Mutating a nanobody against regX3

The target is the sensory transduction protein regX3 from Bacillota, possibly a single domain of it: MNTVQQSVYVDGQKKEVTEKEFELLKLLIENKSVTMKKEYLFNTVWGSDSDSEIQTLTVHIKWLREKIEEEPKKPRHIITEWGVGYRFE

The starting nanobody is: EVQLVESGGGLVQAGGSLRLSCVASGIDIGNNVLAWYRQPPGNERDWVATIGKRITQYADSVKGRFTVSRDNAKNTLYLQMNSLEPEDTATYYCWDSKNKIWGQGTLVTVSS

Co-folded model of the target and the binder:
């Protein structure tokens, strides 16, 4: 229950994110315009822990889009690179 | 030719405030993803804050006390630091993610 509050602001408005959403966003933003492989993103944020699955990454991408994209179903920042992973713009 | 130069560091008492500046030359910082990091004495460089076009992120240790901003007309990144504590003592660096360059750092010392 004790969630670390992470500070993310979009257009000056604070957005509540989970710790994993925060770490994933930071990783994507720091690598703006570089296609990041989904396996790399997953391993970096969740580690090589066998308890998590790569579908967890897909869900967190969805949650991030809902919080940062003006139109989550037509993302302009977190872009899917089909068959590879994601790119931040 | 491309440089980031930090300034505004100094000695300040606990509870005080400082504003750091990072002036860029040889590049236009525009909408680049820029960040502040700090290196406490004898420790590794820690992330402080990141600013992009629409999105800003802060480390938990500085949330509510530090504010990152930019002034594109002056090609400058700022870090406003309020309610400073001795654990904020560090050399502060700015970083440009696009060009992968660091500034030289500016020392902030917070006395108790």
């Amino acid at each position: 229950m004790n969630t670390v509050q992470q500070s993310v602001y979009v257009d000056g408005q604070k957005k509540e994110v989970t710790e994993k959403e925060f770490e994933l966003l930071k990783l994507l933003i720091e690598n703006k315009s570089v296609t990041m492989k989904k396996e790399y993103l997953f391993n970096t944020v969740w580690g090589s822990d066998s308890d998590s699955e790569i579908q967890t990454l897909t869900v967190h991408i969805k949650w991030l889009r809902e919080k940062i994209e003006e139109e989550p179903k037509k993302p302009r920042h977190i872009i899917t690179e089909w068959g590879v992973g994601y790119r931040f713009e | 030719e491309v440089q980031l130069v930090e300034s505004g560091g100094g000695l300040v008492q606990a509870g005080g405030s400082l504003r750091l500046s990072c002036v860029a030359s040889g590049i236009d910082i525009g909408n680049n993803v820029l960040a502040w990091y700090r290196q406490p004495p004898g420790n590794e460089r820690d992330w402080v804050a990141t600013i992009g076009k629409r999105i800003t992120q802060y480390a938990d240790s500085v949330k509510g006390r530090f504010t990152v901003s930019r002034d594109n007309a002056k090609n400058t990144l700022y870090l406003q630091m309020n309610s400073l504590e001795p654990e904020d003592t560090a050399t502060y660096y700015c970083w440009d993610s696009k060009n992968k360059i660091w500034g030289q750092g500016t020392l902030v010392t917070v006395s108790s």

The site combines a target strand (Ser7 to Val10), a helical face (Phe22 to Glu30) and nearby residues including Asp11, Lys32 and Phe88. The binder's CDR2 pairs with the strand, backbone to backbone, and rests its side chains against the helix. Numbering runs sequentially along each chain, without an antibody scheme.

Every structure and outcome here is a computed prediction, not a laboratory measurement. Each variant is compared with the working design, the best binder so far.

Variant 1. Once p.Ile55Thr is introduced, the nanobody is predicted to become a much weaker binder. Ile55 lies against target Ile29, Ile68 and Phe88, while the mutant cannot be placed reliably. Smaller, polar threonine probably fills this hydrophobic patch poorly.

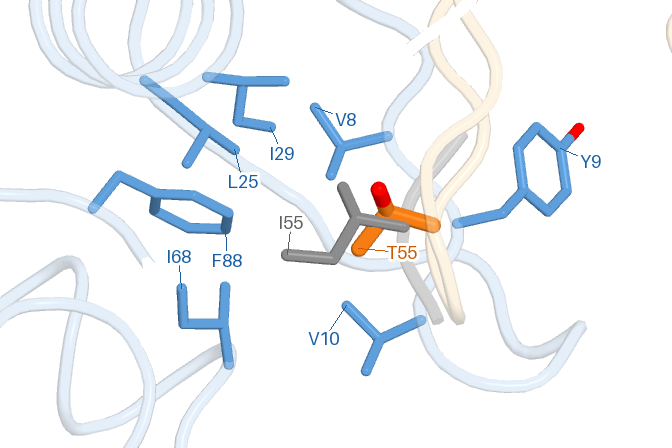
The p.Ile55Thr variant overlaid on the earlier pose near target Ile29, Ile68 and Phe88, with the old side chain gray, the new one orange and target residues blue. Each close-up shows one of several predicted models, with close polar atoms joined by dashes; the discussion ignores those that don't recur across predictions.

Variant 2. After p.Thr56Ser, predicted affinity is about the same. Either residue bonds to target Tyr9 through the backbone, which may explain the tolerance. Binder Tyr37 loses its hydrogen bond to target Glu30, and the working design stays.

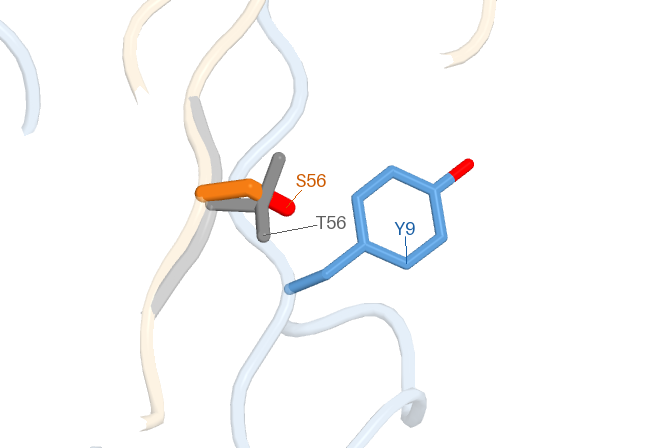
The p.Thr56Ser mutation beside target Tyr9.

Variant 3. The binder with p.Arg54Lys, p.Gln57Lys and p.Lys100Ala is expected to bind far less avidly than the working design. No dependable pose emerges. Originally, Arg54 forms a salt bridge with target Asp11 and hydrogen bonds to His77 and the Ile68 backbone, Gln57 lies against the helix, and Lys100 only grazes target Glu30. The CDR2 mutations are the likelier causes, but neither is isolated.

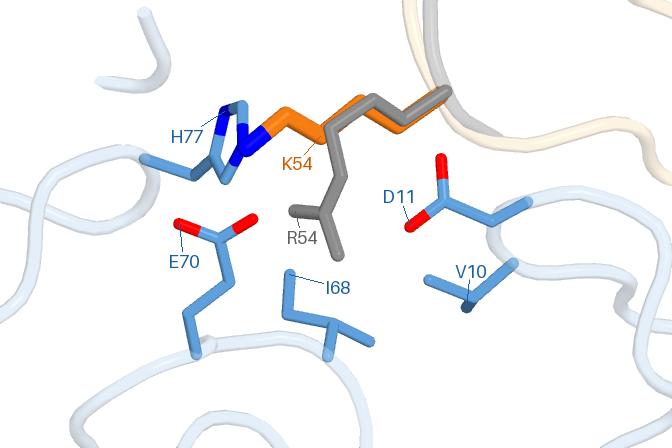
The p.Arg54Lys mutation overlaid on the earlier pose near target Asp11, Ile68 and His77.

Variant 4. The variant combining p.Asn31Asp, p.Arg54Thr and p.Gln57Trp is predicted to bind much less strongly. Its placement is also uncertain. Asn31 merely brushes target Lys32, but threonine lacks the reach and charge of Arg54, and tryptophan may crowd target Phe22 and Leu25.

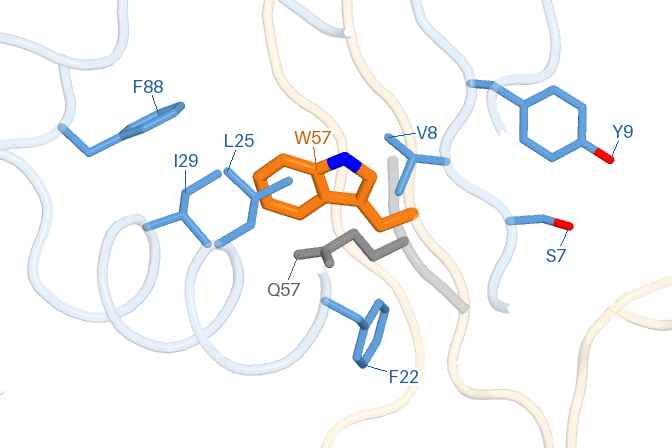
The p.Gln57Trp mutation near target Val8, Phe22, Leu25 and Ile29.

Variant 5. Following p.Val33Asn, the binder is expected to bind more weakly. This CDR1 position keeps its contact with target Ile29 but loses Lys32. Asparagine may fit here less snugly than compact, beta-branched valine.

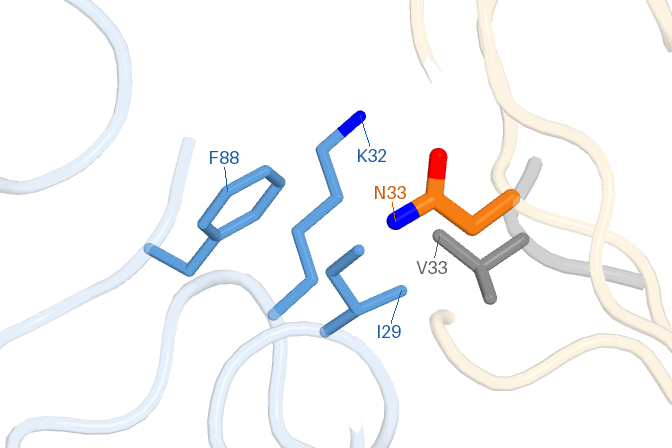
The p.Val33Asn mutation near target Ile29, Lys32 and Phe88.

Variant 6. The p.Gly52Leu variant is modelled to bind more tightly than the working design. Glycine makes no lasting contact, whereas leucine reaches target Ile29, Lys32 and Phe88. Covering this surface apparently outweighs the contacts lost by binder Tyr37, Ile55 and Gln57 with target Glu30, Ile29 and Val8, respectively. The mutation is carried forward.

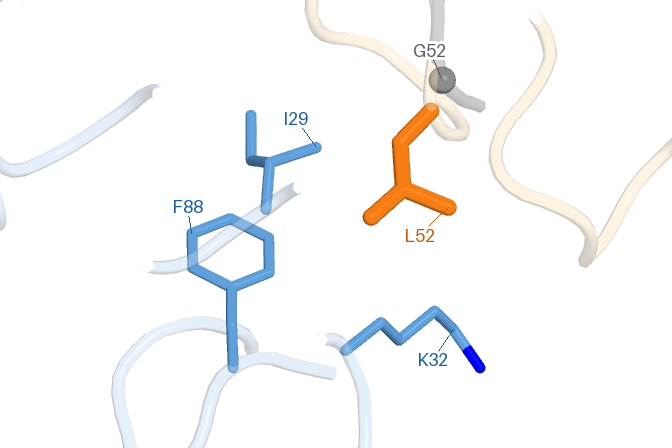
The p.Gly52Leu mutation near target Ile29, Lys32 and Phe88.

Variant 7. With p.Gln57Leu introduced, the nanobody becomes a tighter binder in the prediction. Leucine gives up glutamine's hydrogen bond to the target Phe22 backbone, retains packing with Phe22, Leu25 and Lys26, and adds Val8 and Ile29. This largely nonpolar groove seems to reward hydrophobic fit over that bond. Leu57 joins the working design.

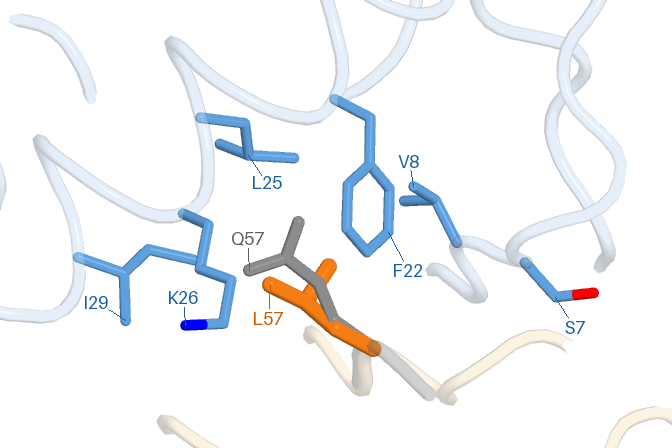
The p.Gln57Leu mutation among target Val8, Phe22, Leu25, Lys26 and Ile29.

Variant 8. After p.Arg54Val, p.Ile55Thr and p.Ser97Thr, computed affinity is much lower. Val54 keeps the backbone pairing with target Asp11 but loses the salt bridge and the bonds to Ile68 and His77. Thr55 no longer packs against target Ile68, His77 or Phe88, and Thr97 in CDR3 drops serine's bond to the target Glu30 backbone. Variant 1 suggests that Thr55 contributes to the loss.

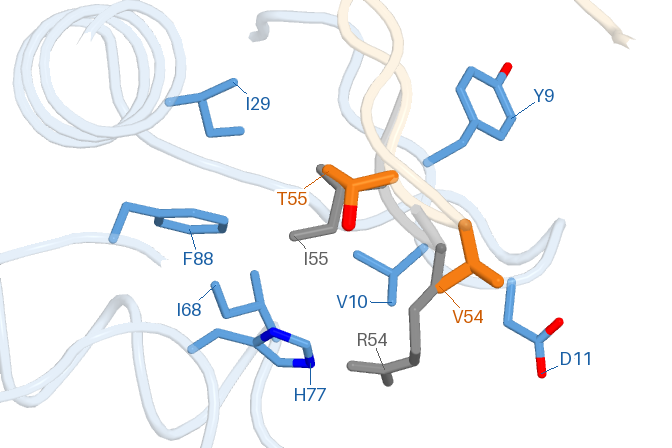
The p.Arg54Val and p.Ile55Thr mutations near target Asp11, Ile68, His77 and Phe88.

Variant 9. The binder with p.Ile55Arg is predicted to bind far less avidly. Isoleucine sits against target Ile68, His77 and Phe88, and with arginine no trustworthy pose is found. Since both a small polar and a long charged replacement fare badly, this position likely needs a hydrophobic side chain.

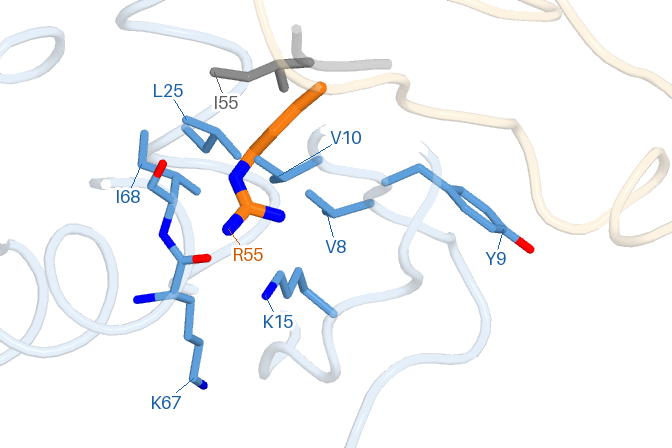
The p.Ile55Arg variant overlaid on the earlier pose near target Val8, Val10, Leu25 and Ile68.

Variant 10. The p.Asn31Asp variant is computed to bind about as strongly as the working design. Both side chains only skim target Lys32, so the added negative charge seems to gain little. The mutation is not kept.

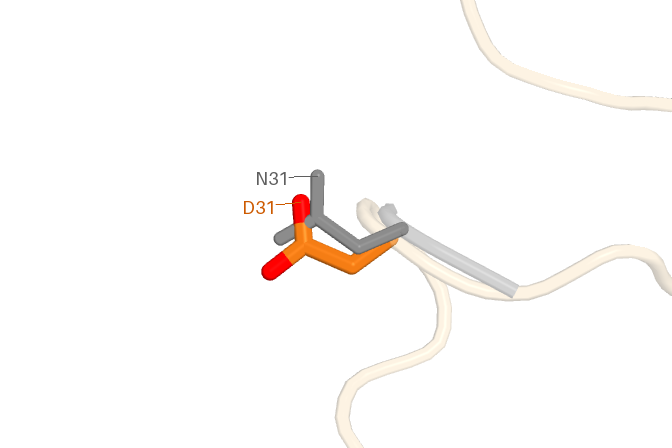
The p.Asn31Asp mutation, with no target residue close enough to draw.

Variant 11. Following p.Val33Thr, p.Thr56Ile and p.Ser97Ala, the binder is predicted to bind more strongly. Thr33 keeps valine's branched shape and its packing with target Ile29, loses Lys32, and adds a hydrogen bond to the Ile29 backbone. Ile56 preserves the pairing with target Tyr9, while Ala97 trades a hydrogen bond for packing against target Glu30. Binder Thr50 and Trp95 gain contacts with target Ile29 and Glu30, respectively, although binder Lys53 approaches the like-charged target Lys32. All three mutations are carried forward, with none individually credited.

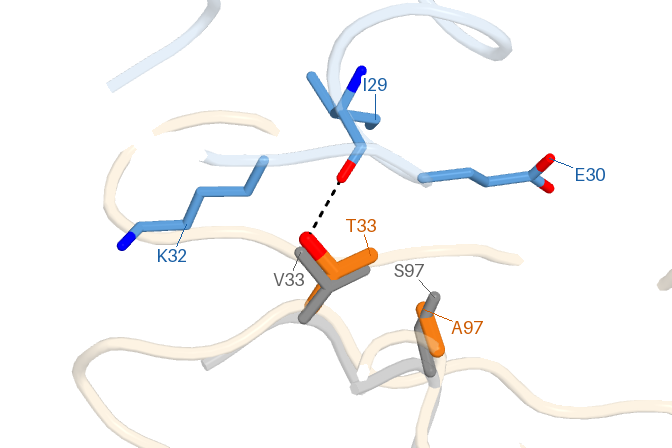
The p.Val33Thr and p.Ser97Ala mutations near target Ile29, Glu30 and Lys32.

Variant 12. The variant with p.Leu52Glu, p.Arg54Met and p.Ala59Ser is expected to bind less tightly than the working design. Glu52 retains leucine's contacts and adds a salt bridge to target Lys32, but Met54 forfeits the one to target Asp11 and the bonds to Ile68 and His77. Ser59 hardly reaches target Gln6, and binder Thr50 and Leu57 lose target Ile29. The new charge pair apparently cannot offset the combined costs.

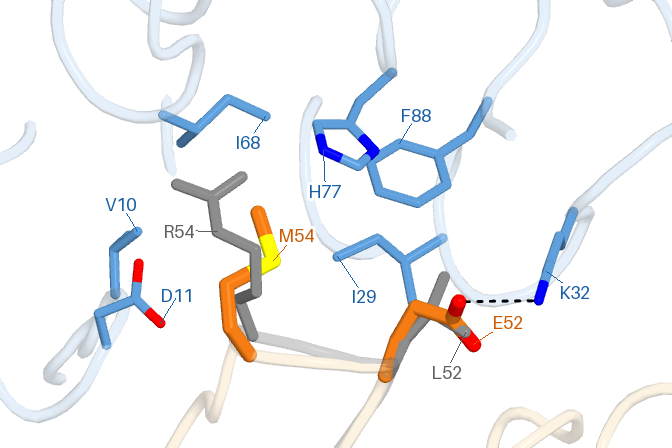
The p.Arg54Met and p.Leu52Glu mutations near target Asp11, Ile29, Lys32 and His77.

Variant 13. Once p.Leu57Asp is introduced, the nanobody is predicted to become a far weaker binder. Aspartate still touches target Val8 and Phe22 but loses Leu25, Lys26 and Ile29, and neighboring binder Tyr58 unpairs from target Ser7. A short, charged side chain probably underfills the groove and is costly to bury.

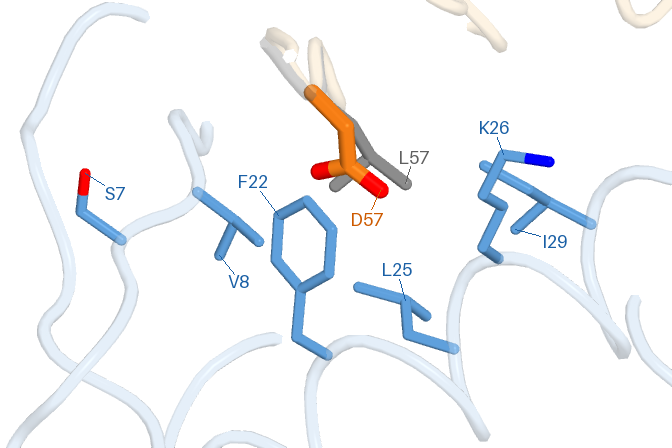
The p.Leu57Asp mutation near target Ser7, Val8, Phe22 and Leu25.

Variant 14. After p.Gly30Ser, modelled affinity is essentially unchanged. Neither residue makes a persistent target contact from this CDR1 position, and glycine stays.

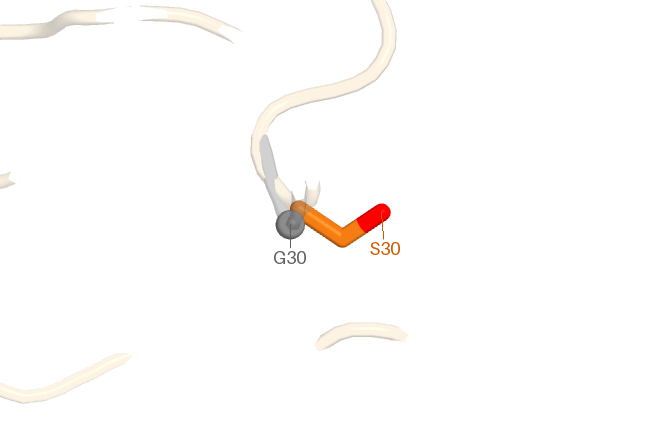
The p.Gly30Ser mutation, with no target residue near enough to show.

Variant 15. The binder with p.Thr33Arg, p.Arg54Leu and p.Ala97Met is expected to bind much less avidly. Arg33 keeps its hold on target Ile29 but brings positive charge against Lys32. Leu54 retains only packing and backbone pairing with target Asp11, and Met97 scarcely meets target Glu30. Binder Asn31 and Thr50 also lose contacts. Any of the mutations could contribute.

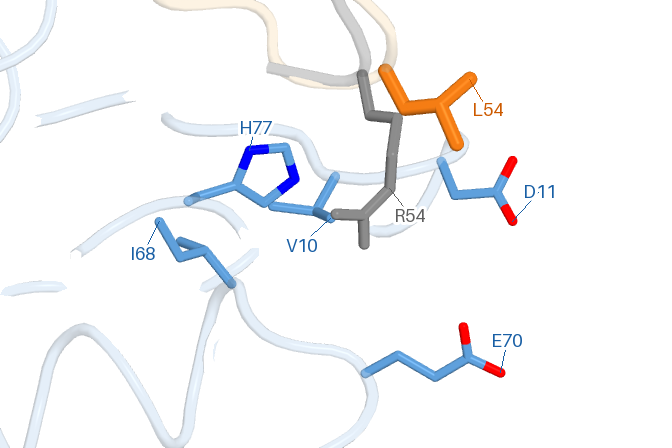
The p.Arg54Leu mutation near target Asp11, Ile68 and His77.

Variant 16. The p.Leu57Glu variant is predicted to bind less strongly. Glutamate keeps target Val8, Phe22, Leu25 and Lys26 and bonds to the Lys26 backbone, but loses Ile29. Its extra length may explain why it suffers less than aspartate, though charge still seems unwelcome here.

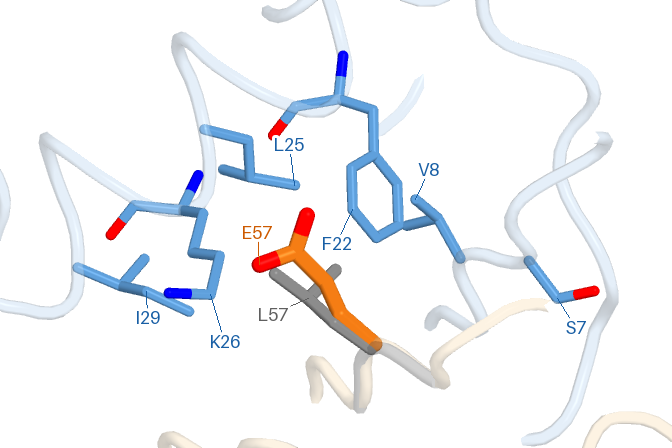
The p.Leu57Glu mutation among target Val8, Phe22, Leu25, Lys26 and Ile29.

The best design overall is variant 11, which carries p.Val33Thr, p.Gly52Leu, p.Thr56Ile, p.Gln57Leu and p.Ser97Ala. It has a confidently modelled interface and is predicted to bind far more strongly than the starting nanobody: EVQLVESGGGLVQAGGSLRLSCVASGIDIGNNTLAWYRQPPGNERDWVATILKRIILYADSVKGRFTVSRDNAKNTLYLQMNSLEPEDTATYYCWDAKNKIWGQGTLVTVSS

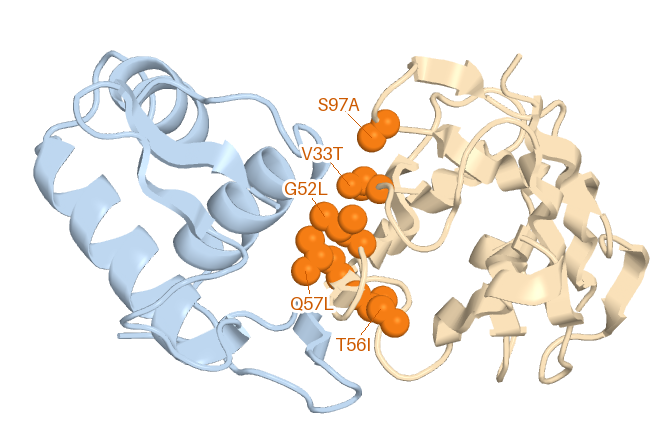
The whole final complex, with the target pale blue, the binder pale orange and side chains that differ from the start as orange spheres.

The predictions favor a CDR2 whose backbone at positions 54, 56 and 58 pairs with target Asp11, Tyr9 and Ser7, supported by hydrophobic side chains. Binder Leu52 covers target Ile29, Lys32 and Phe88, Ile55 rests against Phe88, and Leu57 fills the groove between Val8 and the helix. Arginine at binder position 54 appears worth keeping for its salt bridge and hydrogen bonds: every variant replacing it fares worse, though always alongside other mutations.

At the edges, the predictions favor a small beta-branched residue at binder position 33 and are compatible with alanine at 97, while positions 30, 31 and 56 tolerate the modest changes tried. They argue against asparagine at 33, polar or charged side chains at 55, and acidic ones at 57.